# Fitting a helical minibinder to a protein-cysteine methyltransferase

How do you grip a surface that mixes small nonpolar side chains and aromatic rings with flexible, charged arginines? That is the chemical problem at this site on methylated-DNA--protein-cysteine methyltransferase, a DNA repair protein from Actinomycetes.

Here is the target: MPHAYSHRTEYVDRVLDVVECIPPGTVMSYGDIAEYLGEGGPRQVGAVMSAWGGEVCWWRVIRADGGPPRGHGAEALRRYAAEATPMRPGGDRVDMSRARWDGHPAAPP

And here is our starting minibinder, 67 residues long: SEETELHREIALKYIKFDNEGKLSEKDLEEVDELFEIFSAAEGAASDENISKLKKALKYLKEKFIDQ

Predicted starting complex, target first:
Amino acid sequence: MPHAYSHRTEYVDRVLDVVECIPPGTVMSYGDIAEYLGEGGPRQVGAVMSAWGGEVCWWRVIRADGGPPRGHGAEALRRYAAEATPMRPGGDRVDMSRARWDGHPAAPP
Amino acid sequence: SEETELHREIALKYIKFDNEGKLSEKDLEEVDELFEIFSAAEGAASDENISKLKKALKYLKEKFIDQ
């Protein structure tokens, strides 16, 4: 289908491309993505995710404190369980020290 | 949908004005609150959500477009 009404910019594309690269069981924060790209800030990344996130693995983009995207916590938690994403005790926050993607593709076993 | 298109237009204008250094802390708070609301409501359209999106877009246009 044509996307003429979406009116995406190169920045939007770059953010979504990074998100598509995040492996199952890992995450990045909004700030991590901004730092990885070297462009924009966590709020700009958040705006892209808010408006286009449904096209990518949005649950893998989280707040710096390990909290899932606001308003989608229950679904995000189901996704983390399915992907064996490391979680903090209590089970409602991702363990960033173990789950943060370092920007390198996962090695095959 | 009209809600999706409004949401994306707001996001693009936010990014543009933020890059131009035009957004104060109050502007950021106003826009962030609306983005959070629409993220929570993505699966359901409502007249309230569309009204909030139009209000946010009007705010950005009036604040940063010469009259």
């Amino acid at each position: 289908m044509p996307h003429a009404y979406s009116h995406r910019t190169e920045y939007v594309d770059r953010v979504l491309d990074v998100v598509e690269c995040i492996p199952p069981g890992t995450v990045m924060s909004y700030g991590d993505i901004a730092e990885y790209l070297g462009e924009g800030g966590p709020r700009q990344v958040g705006a892209v995710m808010s408006a286009w996130g449904g096209e990518v693995c949005w649950w893998r983009v989280i707040r710096a404190d390990g909290g899932p995207p606001r308003g989608h916590g229950a679904e995000a938690l189901r996704r983390y369980a399915a992907e064996a994403t490391p979680m903090r005790p209590g089970g409602d926050r991702v363990d960033m020290s173990r789950a943060r993607w370092d920007g390198h593709p996962a090695a095959p076993p | 949908s009209e809600e999706t298109e409004l949401h994306r237009e707001i996001a693009l204008k936010y990014i543009k004005f933020d890059n131009e250094g035009k957004l104060s802390e109050k502007d950021l708070e106003e826009v962030d609150e609306l983005f959070e609301i629409f993220s929570a409501a993505e699966g359901a359209a409502s007249d309230e959500n569309i009204s909030k999106l139009k209000k946010a877009l009007k705010y950005l246009k009036e604040k940063f477009i010469d009259q």

The binder's first helix lies against the target's Gln44, Ala47, Ala51 and Trp52, while its second reaches the target's Arg43, Arg70 and His72. Every structure and every shift in binding here is computed, with no measurement to confirm it. All mutations are in the binder, and each variant is built from, and compared with, the running best.

## 1. Asp18→Lys and Glu36→Lys

We begin with two charge reversals. Asp18 hydrogen-bonds to the target's Gln44, and Glu36 packs against the target's Arg70 in a salt bridge.

The predicted effect is strongly negative, and no reliable complex emerges. Lysines near the target's arginines may be repelled, though we cannot blame either mutation individually.

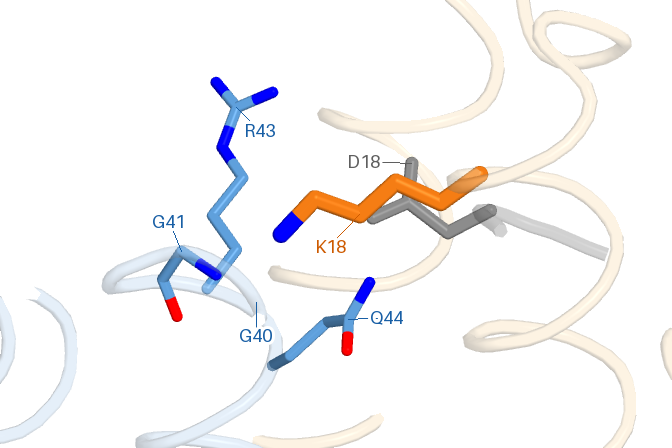
Asp18→Lys, overlaid on the earlier pose near the target's Arg43 and Gln44, with the old side chain gray, the new one orange and target residues blue. Here and below, any dashes link polar atoms that lie close in one sampled model; the text counts only contacts that most of the models share.

## 2. Glu36→Leu

Now the glutamate paired with the target's Arg70 becomes a hydrocarbon.

Predicted binding is essentially unchanged, so we keep the starting design. Leucine still rests on Arg70, while the binder's Leu28 loses contact with the target's Arg43. Nonpolar packing may compensate for the missing salt bridge.

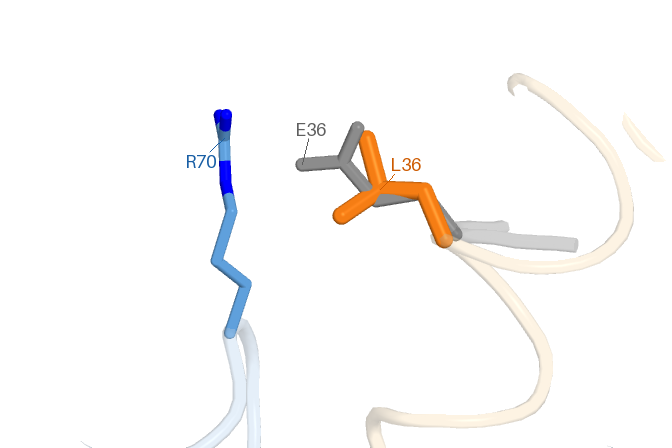
Glu36→Leu beside the target's Arg70.

## 3. Arg8→Trp and Glu36→Gln

Arg8 packs on the target's Ala51 and Trp52, hydrogen-bonds to the Ala51 backbone and forms a salt bridge with the target's Glu55. Glu36 pairs with the target's Arg70.

This variant ranks far worse, with no dependable pose. Since position 36 tolerates neutral leucine, the bulky tryptophan is the likelier cause, but that is an inference.

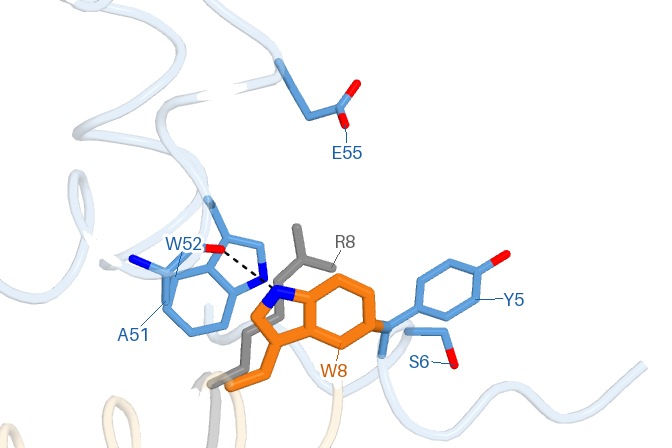
Arg8→Trp near the target's Ala51, Trp52 and Glu55.

## 4. Glu36→Asp

Here the acid facing the target's Arg70 is shortened by one carbon.

Computed binding goes up, and this becomes the running best. Aspartate keeps both packing and salt bridge, although the binder's Leu28 leaves the target's Arg43. The contacts don't explain the gain; perhaps a shorter chain gives up less freedom on binding.

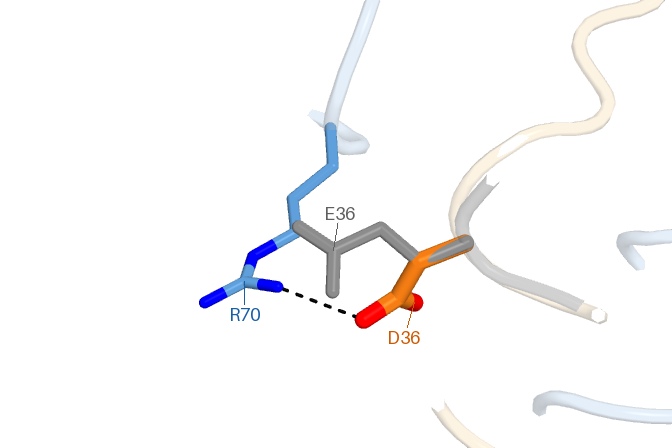
Glu36→Asp with the target's Arg70.

## 5. Arg8→Gln

Next, a neutral amide replaces the arginine that engages the target's Ala51, Trp52 and Glu55.

Predicted binding is reduced, so Arg8 stays. Glutamine still packs on Ala51 and Trp52, but the backbone hydrogen bond and salt bridge disappear. Arginine's reach and charge probably matter here.

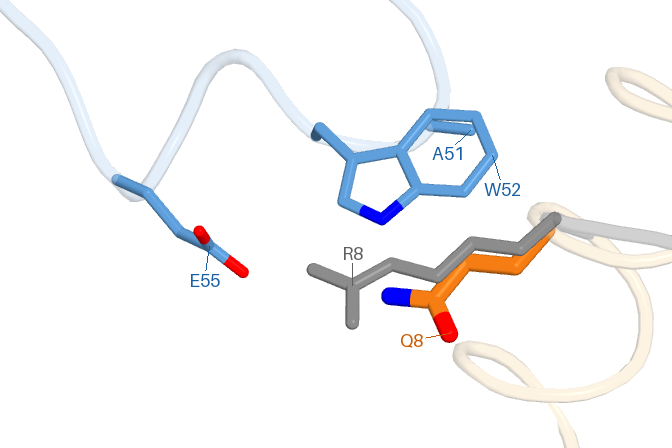
Arg8→Gln facing the target's Ala51, Trp52 and Glu55.

## 6. Asp18→His and Gly43→Val

Asp18 hydrogen-bonds to the target's Gln44, while the binder's Gly43 has no lasting partner.

The predicted effect is strongly positive, and both mutations join the running best. His18 keeps the hydrogen bond and adds packing on the target's Arg43 and Gln44. Val43 only grazes the target's Gly71 and His72. The binder's Glu25 and Leu28 also engage Arg43. The ring's added surface is a plausible explanation, but the two mutations share the credit.

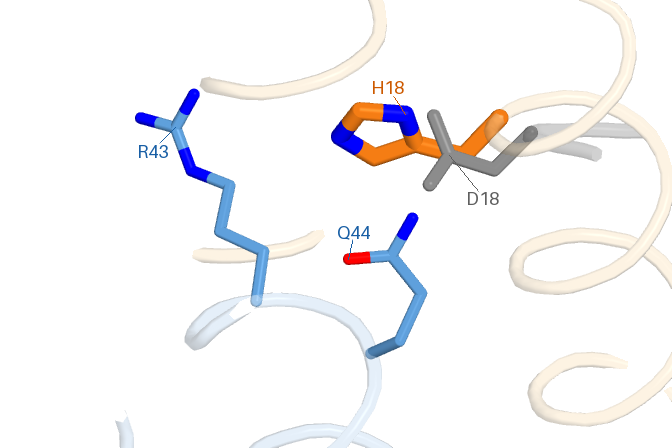
Asp18→His beside the target's Arg43 and Gln44.

## 7. Tyr14→Ala

Tyr14 lies against the target's Ala47. What happens if we trim it to a methyl group?

Computed binding goes down sharply, and the tyrosine stays. Alanine makes no sustained contact, which suggests that a large side chain is needed to cover this small target residue.

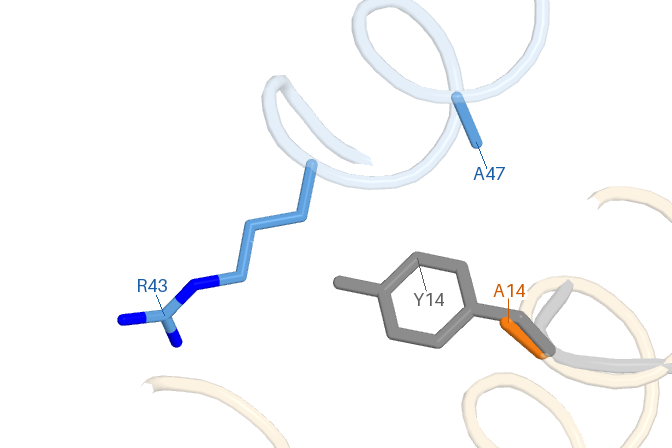
Tyr14→Ala near the target's Arg43 and Ala47.

## 8. Asp36→Tyr and Val43→Ser

Asp36 forms the salt bridge to the target's Arg70, and Val43 brushes the target's Gly71 and His72.

This variant is less likely to bind, by the model, and is dropped. Tyrosine packs on Arg70, and serine hydrogen-bonds to the Gly71 backbone. These contacts apparently fail to replace what aspartate and valine offer, though either mutation could be responsible.

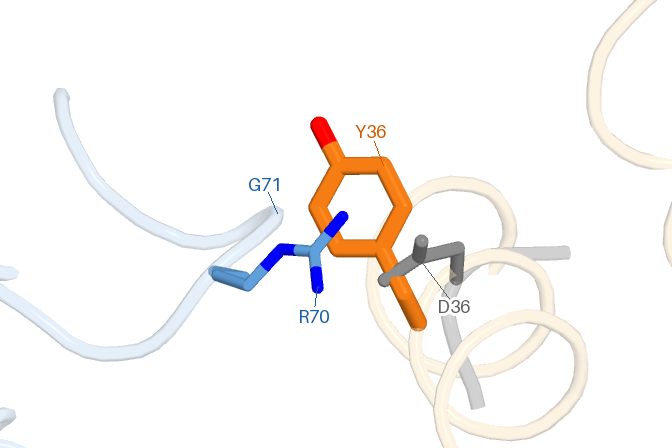
Asp36→Tyr by the target's Arg70 and Gly71.

## 9. Leu28→Ile

Leu28 rests on the target's Arg43, and we swap it for its isomer.

Predicted binding is improved, giving a new running best. Isoleucine packs on the same arginine, even as the binder's Glu25 loses its salt bridge there and its Glu5 loses a hydrogen bond to the target's His7. The contacts offer no clear reason, although the branching may fit better.

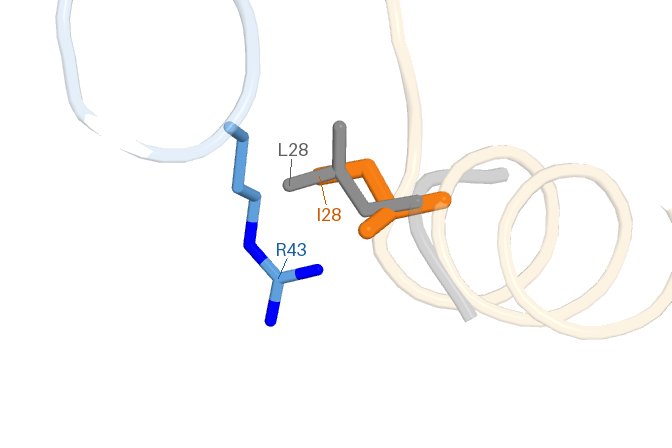
Leu28→Ile against the target's Arg43.

## 10. Ala11→Met and Ser39→Ala

Ala11 only skims the target's Ala47, Ala51 and Trp52. Ser39 hydrogen-bonds to the target's His72 and Arg70 backbone.

The pair ranks worse and is set aside. Methionine packs on both target alanines, but Ala39 cannot make serine's hydrogen bonds, and the binder's Tyr14 slips off the target's Arg43. Either lost bonds or crowding could explain the decline.

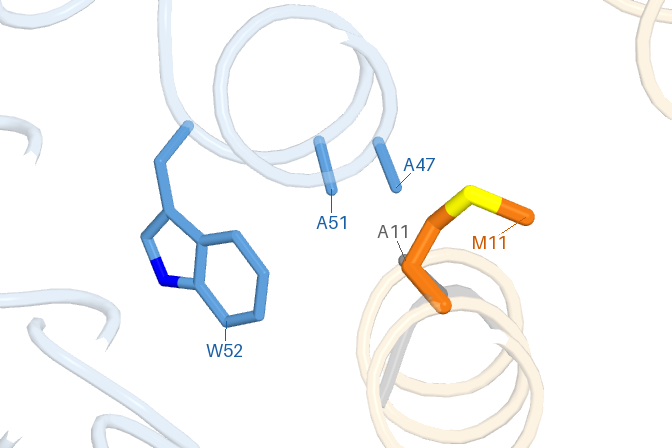
Ala11→Met with the target's Ala47, Ala51 and Trp52.

## 11. Arg8→Gln and Ala11→Met

Both positions face the target's Ala51 and Trp52, with Arg8 also reaching the target's Glu55.

The predicted effect is negative, and the running best stands. Met11 again packs on the target's Ala47 and Ala51. Gln8 keeps the backbone hydrogen bond this time, but loses the salt bridge, a likely cost given variant 5. The binder's Ser39 and Glu42 also lose hydrogen bonds to the target's His72.

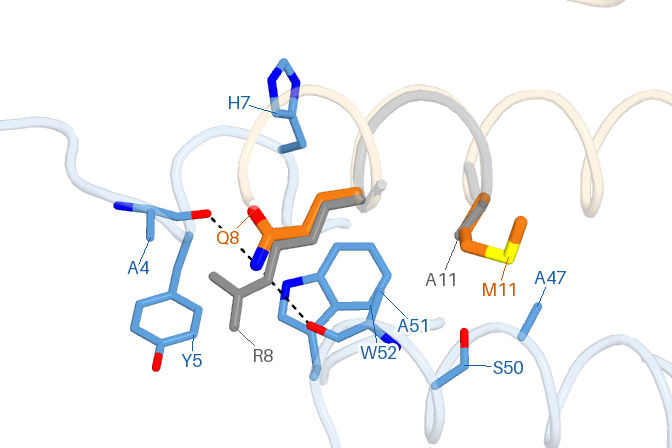
Arg8→Gln and Ala11→Met near the target's Ala47, Ser50, Ala51 and Trp52.

## 12. Ala11→Tyr and Glu42→Gln

Ala11 sits loosely by the target's Ala47, Ala51 and Trp52, while Glu42 packs on and hydrogen-bonds to the target's His72.

Predicted binding is greatly reduced, leaving no trustworthy pose to inspect. A rigid ring may be too big for position 11, but we cannot separate that from the lost charge.

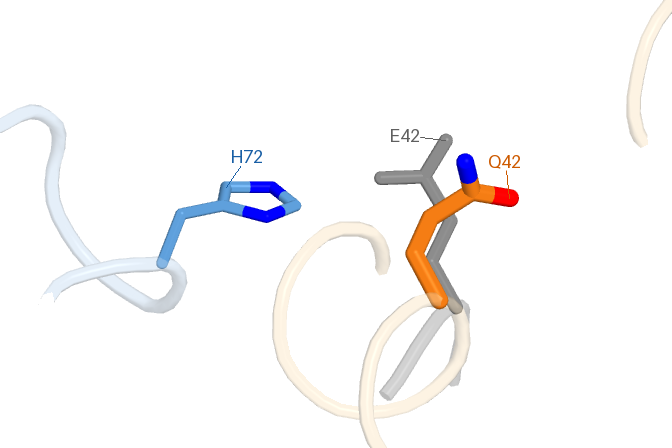
Glu42→Gln beside the target's His72.

## 13. Ile28→Pro

Ile28, in the second helix, packs against the target's Arg43.

This variant ranks far worse, so isoleucine remains. Proline holds no target contact, the binder's Ser39 loses its hydrogen bonds, and its Phe35 moves from the target's Ser50 to Gly46. Lacking a backbone NH, proline probably distorts the helix.

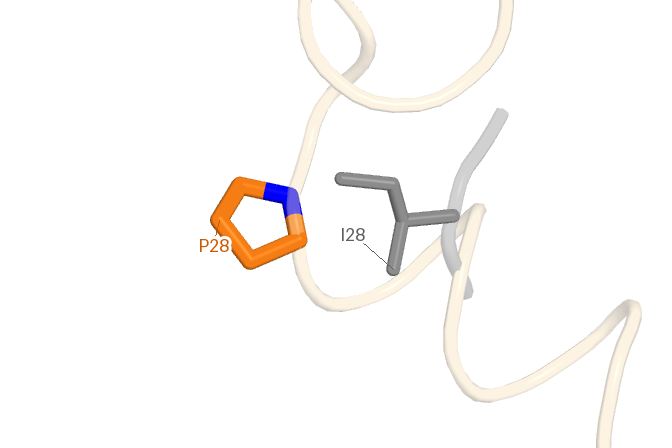
Ile28→Pro, with the earlier binder overlaid on the new pose and no target residue near enough to draw.

## 14. Ala11→Met and Phe35→Ile

Ala11 is at the fringe of the target's Ala47 and Ala51, and Phe35 covers the target's Ala47 and Ser50.

Computed binding goes up, and the running best takes both mutations. Met11 packs on the two alanines, while Ile35 keeps only Ser50. Shrinking position 35 may make room for methionine, which would fit the declines in variants 10 and 11, but neither mutation is tested alone.

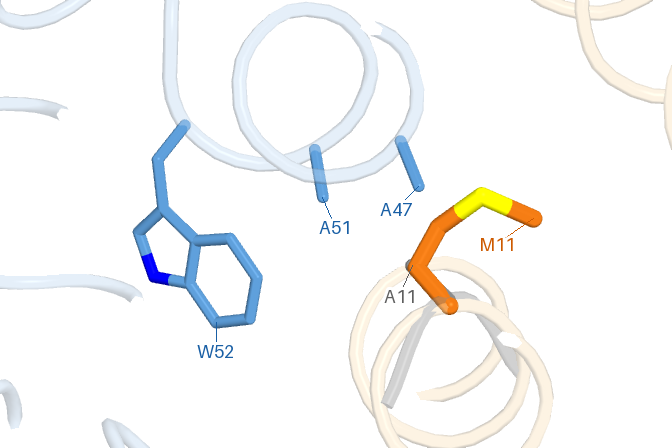
Ala11→Met facing the target's Ala47, Ala51 and Trp52.

## 15. His18→Asn

His18 packs on the target's Arg43 and Gln44 and hydrogen-bonds to the latter.

The variant is much less likely to bind, by the model, so histidine stays. Asparagine scarcely reaches Gln44, and binder contacts with the target's His72 weaken too. A small polar group seems a poor substitute for the ring.

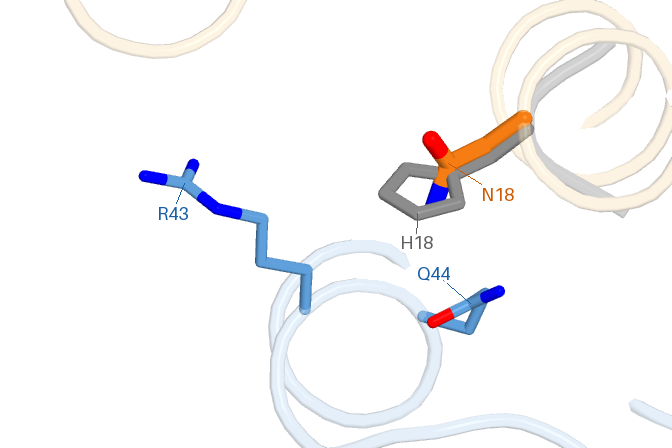
His18→Asn near the target's Arg43 and Gln44.

## 16. Ser39→Ala

This mutation removes the hydroxyl that bonds to the target's His72 and Arg70 backbone.

Predicted binding is about the same, and we retain serine. Alanine makes only glancing contact with that loop. The hydrogen bonds seem dispensable here, perhaps because water offers similar ones, which cautions against blaming them for variant 10.

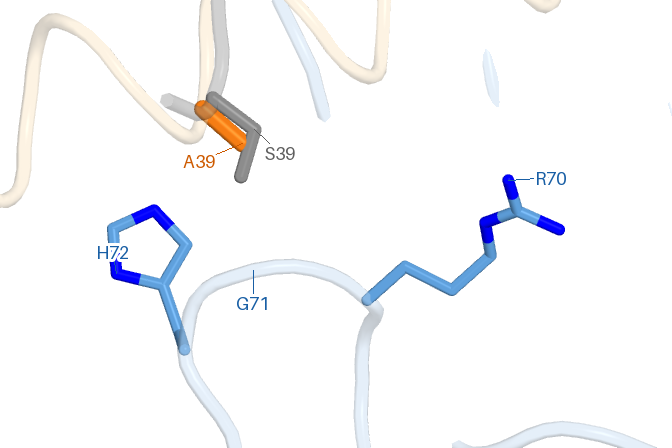
Ser39→Ala by the target's Arg70, Gly71 and His72.

## What this target asks of a binder

The overall best is variant 14, carrying Ala11→Met, Asp18→His, Leu28→Ile, Phe35→Ile, Glu36→Asp and Gly43→Val. It ranks far better than the start, and its predicted interface is confident.

Its sequence is: SEETELHREIMLKYIKFHNEGKLSEKDIEEVDELIDIFSAAEVAASDENISKLKKALKYLKEKFIDQ

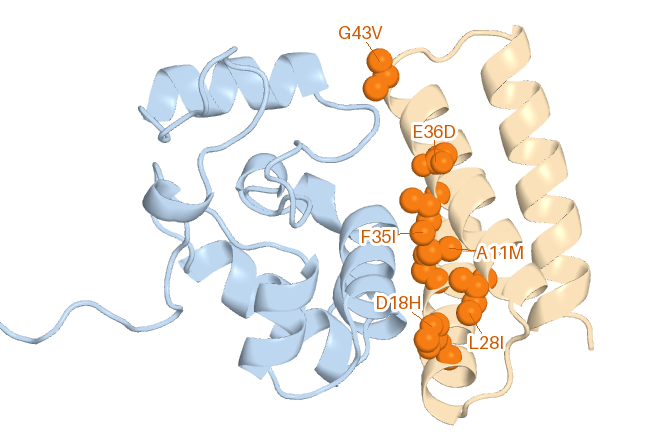
The final complex, with the target pale blue, the binder pale orange and side chains that differ from the start as orange spheres.

On the binder's first helix, the predictions favor three anchors: a long, positive arginine at 8 for the target's Ala51, Trp52 and Glu55; a large tyrosine at 14 over the target's Ala47; and a histidine at 18 that both packs and hydrogen-bonds at the target's Gln44. They also favor flexible methionine at 11 when paired with isoleucine at 35.

On the second helix, they favor branched, nonpolar isoleucine at 28 against the target's Arg43, and a short acid at 36 for the target's Arg70. Binder Glu42 and Val43 meet the target's His72, though their separate worth is unknown, and the hydroxyl at 39 appears optional.

The predictions argue against shrinking the anchors or putting proline at 28. More tentatively, since the evidence comes from paired mutations, they discourage lysines facing the target's arginines and bulky rings at binder positions 8 and 11.